# A minibinder against a Bradyrhizobium RelE/ParE family toxin

## The starting design

The target is a RelE/ParE family toxin from a type II toxin-antitoxin system of an unclassified Bradyrhizobium, and the binder is a helical protein of 94 residues. All structures and outcomes here are model predictions, and none comes from an experiment.

Target sequence: MMVEYAASARRDLEGIAAYYRIASGAEVAKLASEHLRHVIDLIAKNPRIGRVVAGRPQVRAFVVPNYPYKLFYRERDNATEILRIYHTSRRPF

Starting binder: NNSLENKDGSPPYDKEEREFARLVVKLQVAMKKGKSKKELAKIMKELKKALKKYGYKLAAKEIEKAIKELEKKSPEEVVSMVVKVIIKVFNAKR

Predicted complex (target, then binder):
Amino acid sequence: MMVEYAASARRDLEGIAAYYRIASGAEVAKLASEHLRHVIDLIAKNPRIGRVVAGRPQVRAFVVPNYPYKLFYRERDNATEILRIYHTSRRPF
Amino acid sequence: NNSLENKDGSPPYDKEEREFARLVVKLQVAMKKGKSKKELAKIMKELKKALKKYGYKLAAKEIEKAIKELEKKSPEEVVSMVVKVIIKVFNAKR
Repeated sequence: MMVEYAASARRDLEGIAAYYRIASGAEVAKLASEHLRHVIDLIAKNPRIGRVVAGRPQVRAFVVPNYPYKLFYRERDNATEILRIYHTSRRPF
Repeated sequence: NNSLENKDGSPPYDKEEREFARLVVKLQVAMKKGKSKKELAKIMKELKKALKKYGYKLAAKEIEKAIKELEKKSPEEVVSMVVKVIIKVFNAKR
């Protein structure tokens, strides 16, 4: 399954990498990005692994283990589209 | 309806789901790194134990079956079997 990233998801990924680079250094940032890629690869091969988001029947969410993030995605005809990667404590407003 | 988190701000994911997700991702990473069948079986046994701990006995039995299949099937095939079991668990109704 091909993987596509919404513009917002690309920004989320860049922000997570920048955060860890500043907070913990380049090697920690690289490990975090690599872990996110592993999770995304699992989802692309197994798109039903995430739970359907209430009120959004085509959107699924999957926890990013070992990091405080949740990944949101949907299936497209020939791709898994990554929509957002939210910090689990984050709130709108 | 736009909330991607629990409305009360608690973790959006319970302890069971987080533990199973951790072990499934660990298993996938180990398989992709070319870890031995013995190492893969160890992770699958951890997953089986976690499933039993939280009362998913049928799923745990399916994982035990998958462990035995490592003798006959590729790691990729067996990991796929394990992921399919976990999909059923994550989508089960309580």

The binder sits on the target mainly through helices 2 and 5. On helix 2, V24, V25, Q28 and V29 lie against a target helix bearing H38, V39 and L42, while A21 rests on target F62 and R22 on P65. Binder E17 and K32 form salt bridges with target R51 and D41, respectively.

On helix 5, V83, I87 and F90 cover target L42, N46, R48, I49 and F62. Binder F90 and N91 also hydrogen bond to the target loop at R51 and R48. Nearer the binder's N terminus, L4 touches target F72 and Y86, and Y13 touches V63.

Each design adds one mutation to the running best, which is initially this sequence.

## Helix 1 and the face of helix 2

E5K, in binder helix 1, is predicted to be severely damaging. The glutamate only grazes target H87 and R90, yet with lysine the model cannot place the binder reliably. Reversing a charge near an arginine may be unfavorable, though such light contact hardly explains so large an effect.

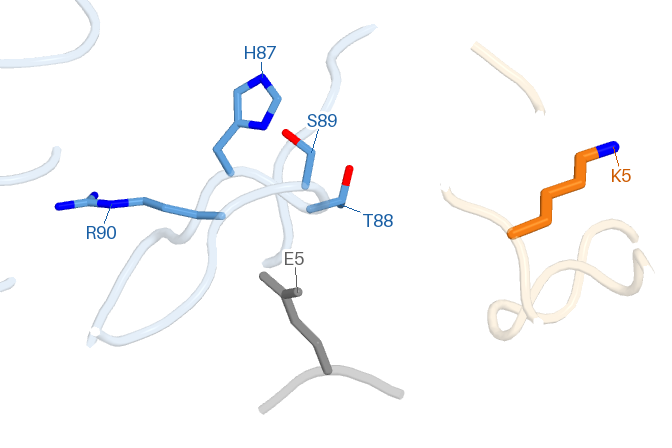
E5K overlaid on the starting pose near target H87 and R90, with the old side chain gray, the new one orange and target residues blue. The close-ups each come from a single predicted structure, whose polar contacts are dashed; the text goes by what most predictions agree on, which may be fewer bonds.

V25F, in helix 2, is strongly disfavored by the calculation. The valine fits against target V39 and P65, and the phenylalanine design has no dependable pose. The likely reading is that this space suits a compact hydrophobic group and cannot take a ring.

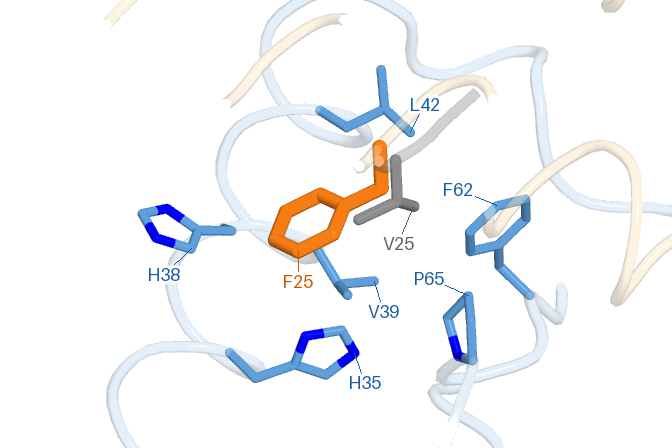
V25F overlaid on the starting pose, with target H38, V39, L42 and P65.

With E5G, the binder is much less likely to bind, by the model. The faint contacts with target H87 and R90 again give way to an uncertain placement. Since glycine fails as lysine does, repulsion cannot be the whole explanation. Both remove the negative charge, which may matter here, and glycine could also loosen helix 1.

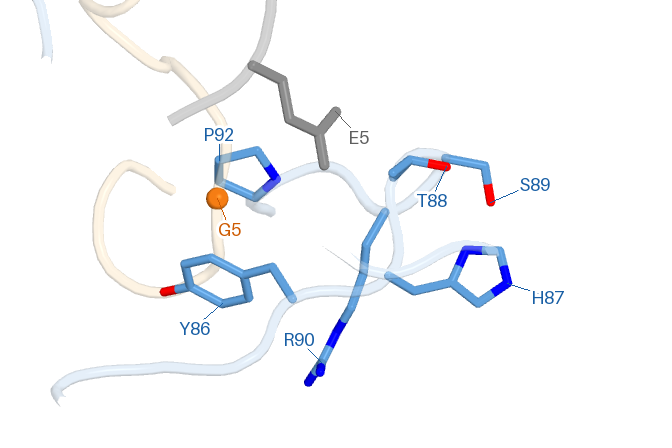
E5G overlaid on the starting pose, near target Y86, H87 and R90.

The calculation heavily disfavors E17Q, in helix 2. Binder E17 lies against target R51 and forms a salt bridge with it, whereas the glutamine design finds no reliable position. Glutamine keeps the shape but loses the charge, which suggests that this particular pose depends on the ion pair. The starting sequence remains the running best.

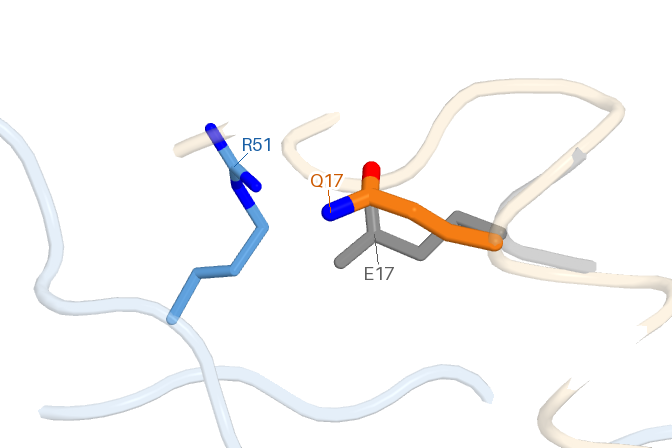
E17Q overlaid on the starting pose, beside target R51.

## Helix 5 and the surrounding positions

V83I, in helix 5, is predicted to be highly advantageous and becomes the running best. Valine touches target L42 and N46, while isoleucine touches only N46 and the binder shifts. Binder E17 now rests on target V63, which binder Y13 leaves. The extra carbon may help the helices settle into a better arrangement, since the gain does not come from new contacts at position 83 itself.

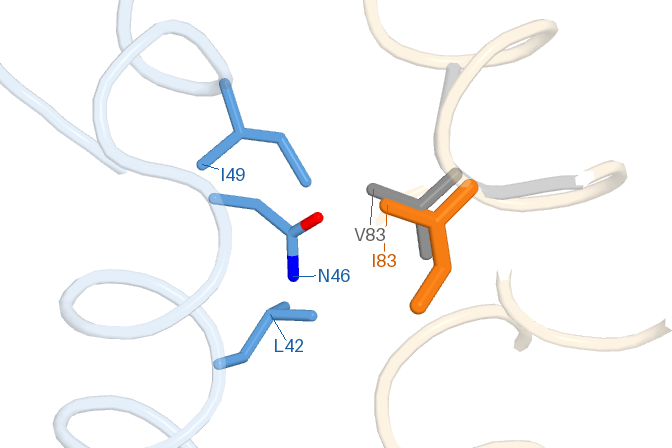
V83I with target L42, N46 and I49.

S3N is predicted to be tolerated, with no clear gain, and is not carried forward. Neither side chain at this helix 1 position keeps a contact with the target, so exchanging one small polar group for another plausibly changes little.

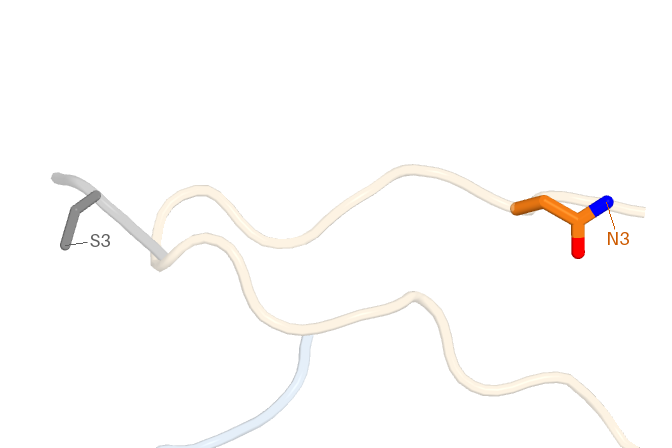
S3N, with no target residue close enough to be drawn.

A21Y, in helix 2, makes the design far less likely to bind, by the model. Alanine sits against target F62 and P65. Tyrosine keeps F62, reaches I49 and hydrogen bonds to its backbone, but the binder moves. Binder F90 loses target I49, R22 loses P65 and E17 loses V63.

Binder D8 gains a salt bridge to target K70, and binder P11 and Y13 meet target R51, but these do not compensate. The large ring seems to gain its contacts by displacing better ones, and the mutation is dropped.

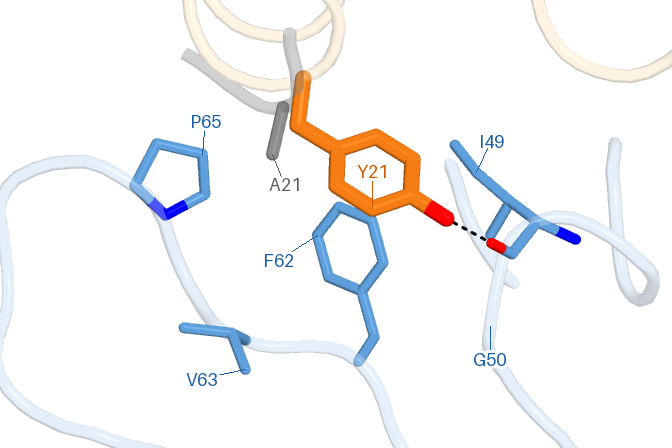
A21Y with target I49, F62, V63 and P65.

The calculation favors I86M, in helix 5, which joins V83I in the running best. Neither isoleucine nor methionine has a lasting target contact here. Elsewhere, binder R18 gains hydrogen bonds to the backbone of target V64 and Y67, and binder E17 gives up its salt bridge with target R51. The effect is presumably indirect, perhaps through the way flexible methionine fits within the binder.

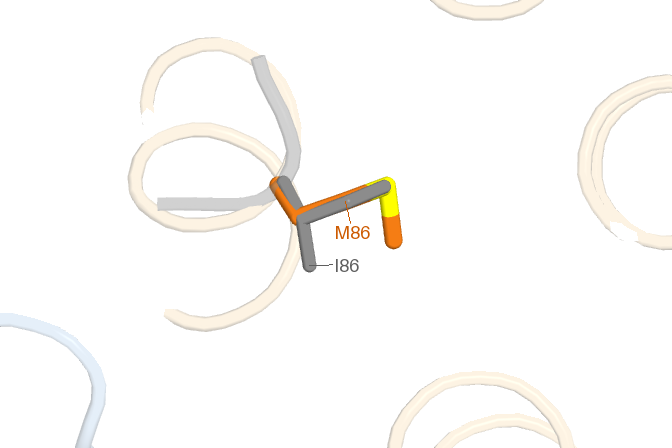
I86M, with no target residue near enough to appear.

## Helix 2 and the binder's N terminus

V25G is predicted to be very damaging. In the running best, this valine lightly touches target H35, H38, V39, L42 and P65, and without it no convincing complex emerges. Glycine probably leaves a gap and weakens helix 2. Taken with V25F, this suggests that the position needs a side chain of about valine's size.

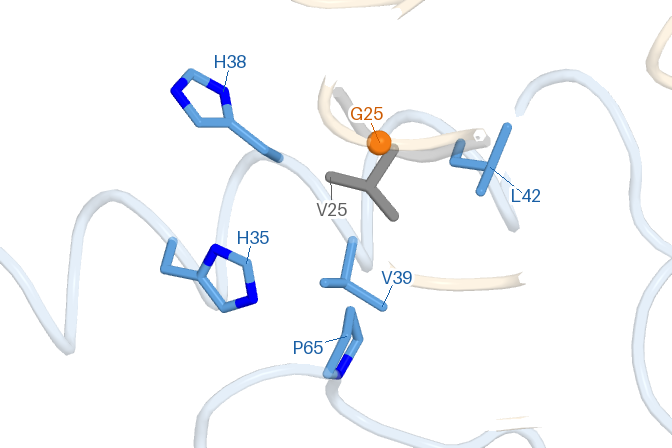
V25G overlaid on the earlier pose, with target H35, H38, V39, L42 and P65.

Q28W, also in helix 2, is sharply disfavored by the calculation. The glutamine hydrogen bonds to target D41 and lies against L42, while the tryptophan design has no settled pose. The double ring may be too large to hold both contacts in the space beside the target helix.

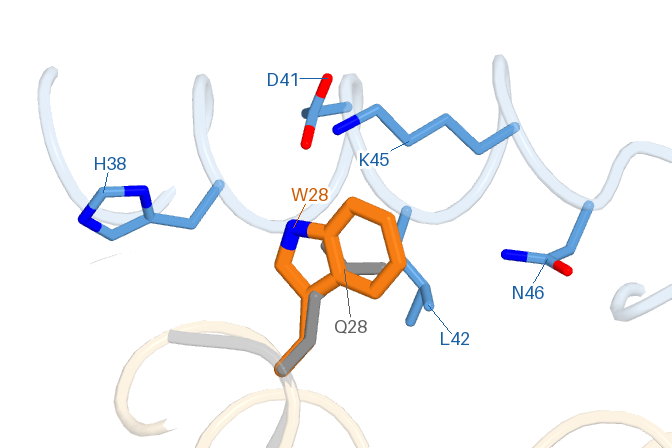
Q28W overlaid on the earlier pose, with target H38, D41, L42 and K45.

E17F is predicted to be tolerated, leaving the running best unchanged. The glutamate rests on target V63, which phenylalanine merely brushes. The contrast with E17Q probably reflects the background: the salt bridge to target R51 is already gone in this design, so removing the charge costs little.

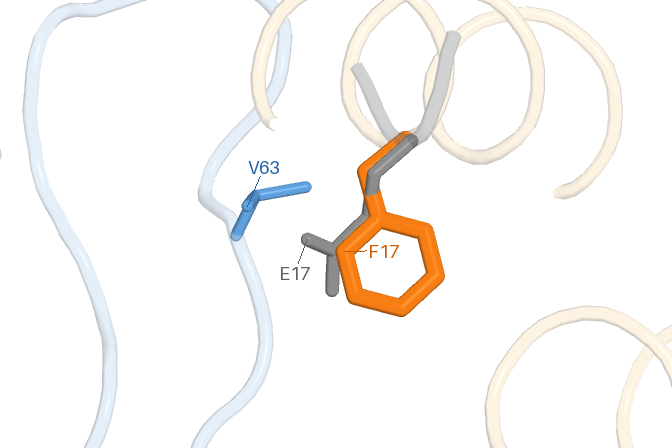
E17F beside target V63.

N2L leaves the binder about as likely to bind, by the model, and is not kept. The position lies in the binder's N-terminal loop, where neither residue holds a contact with the target. The added hydrophobic surface appears to find no partner.

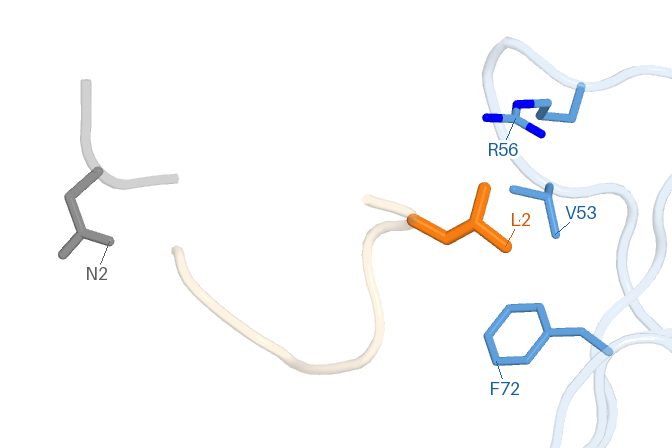
N2L with target V53, R56 and F72.

Q28H is predicted to be advantageous and enters the running best. Like glutamine, histidine hydrogen bonds to target D41 and lies against L42. The pose shifts, and binder V25 now sits firmly on target V39. A small, rigid polar ring may supply both contacts while seating helix 2 better, which points to size as tryptophan's problem.

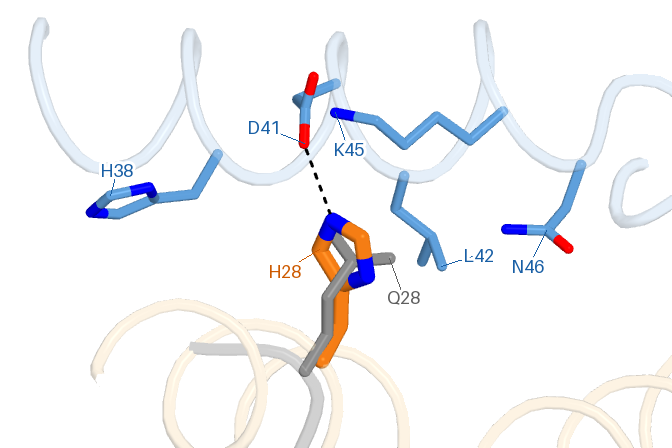
Q28H with target H38, D41, L42 and K45.

## The target loops and the interface rim

N91R, in helix 5, is strongly disfavored by the calculation. The asparagine hydrogen bonds to target R60 and to the backbone of R48. Arginine loses both bonds and brings its positive charge close to target R48.

The binder shifts, and its F90 and A92 lose their backbone hydrogen bonds with target R51. Binder E17 trades target V63 for a salt bridge with R51, and binder Y13 bonds to the backbone of target A61. These gains apparently cannot offset repulsion and the loss of the loop's hydrogen bonds.

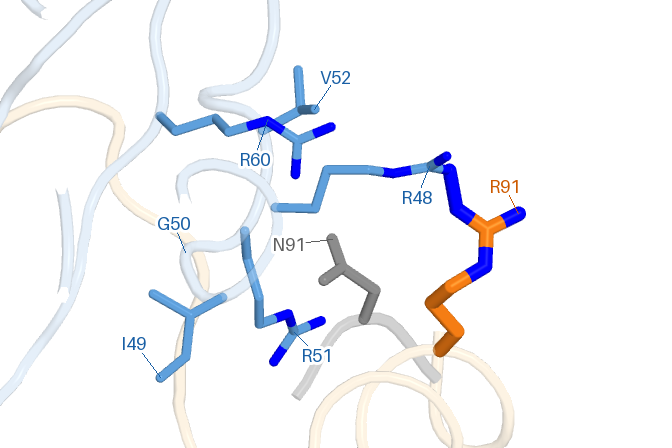
N91R with target R48, R51 and R60.

R22A, in helix 2, is predicted to be tolerated but offers no advantage, so arginine stays. The long side chain lies on target P65 and N66, and alanine keeps only P65. Binder P12 picks up target T88, binder E17 leaves V63, and binder R94 moves away from the like charge of target R51. These exchanges may cancel, and the arginine's full length seems dispensable.

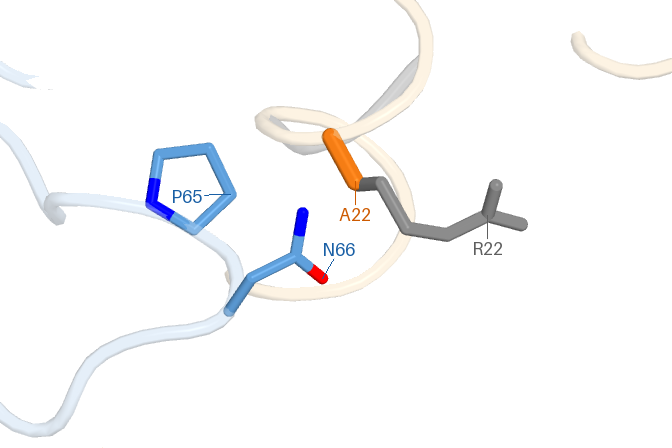
R22A with target P65 and N66.

The calculation neither favors nor disfavors D14E, which is not adopted. Both acids at this helix 2 position lack a steady target contact. Binder A21 loses its contact with target P65, without an evident cost.

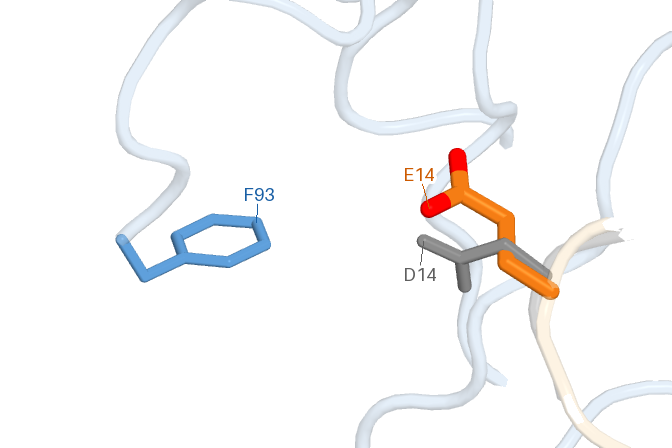
D14E with target F93.

With N91D, the design is less likely to bind, by the model, and asparagine is retained. Aspartate forms a salt bridge with target R48 but loses the hydrogen bonds to R60 and the R48 backbone. The pose shifts, binder F90 and A92 again lose their bonds with target R51, and binder A21 leaves target P65, although binder E17 regains its R51 salt bridge.

Complementary charge may explain why aspartate does less harm than arginine. Yet both fall short, suggesting that this site needs asparagine's neutral amide, which can donate and accept hydrogen bonds.

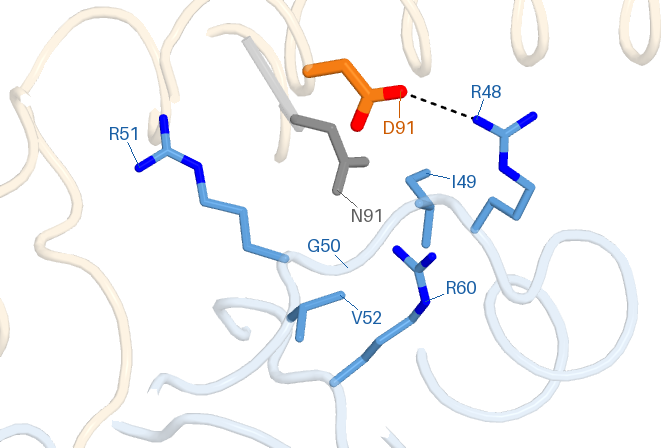
N91D with target R48, R51 and R60.

## The resulting complex

The best design overall carries V83I, I86M and Q28H. It is much more likely to bind than the starting design, by the model, and its interface is predicted with confidence.

Final binder: NNSLENKDGSPPYDKEEREFARLVVKLHVAMKKGKSKKELAKIMKELKKALKKYGYKLAAKEIEKAIKELEKKSPEEVVSMVIKVMIKVFNAKR

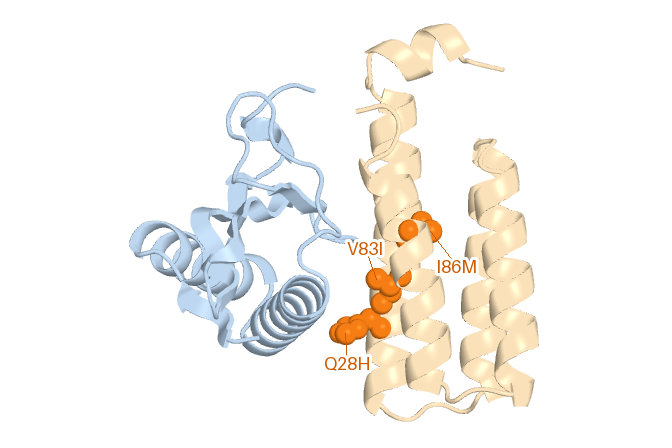
The whole final complex, with the target pale blue, the binder pale orange and the side chains that differ from the start as orange spheres.

## What this target wants

Against the target helix and the neighboring F62 and P65, the predictions favor compact side chains on binder helix 2: alanine at 21, valine at 25 and histidine at 28, the last bonding to target D41 while covering L42. Binder V24, V29 and K32 complete this face, though their roles are untested by mutation.

On helix 5, the predictions favor isoleucine at 83, methionine at 86 despite its lack of direct contact, and neutral asparagine at 91. Binder I87 and F90, also unmutated, supply the hydrophobic cover for target I49. The better designs preserve the hydrogen bonds to the target loop at R48 and R51.

The calculation disfavors large aromatic residues at binder positions 21, 25 and 28, glycine at 25, either charge at 91, and lysine or glycine in place of E5. The charge at 17 appears to matter in the starting pose, where it pairs with target R51, while positions 2, 3, 14 and 22 accept the substitutions tried. Overall, the predictions favor a snug fit and intact backbone hydrogen bonds over added bulk or new salt bridges.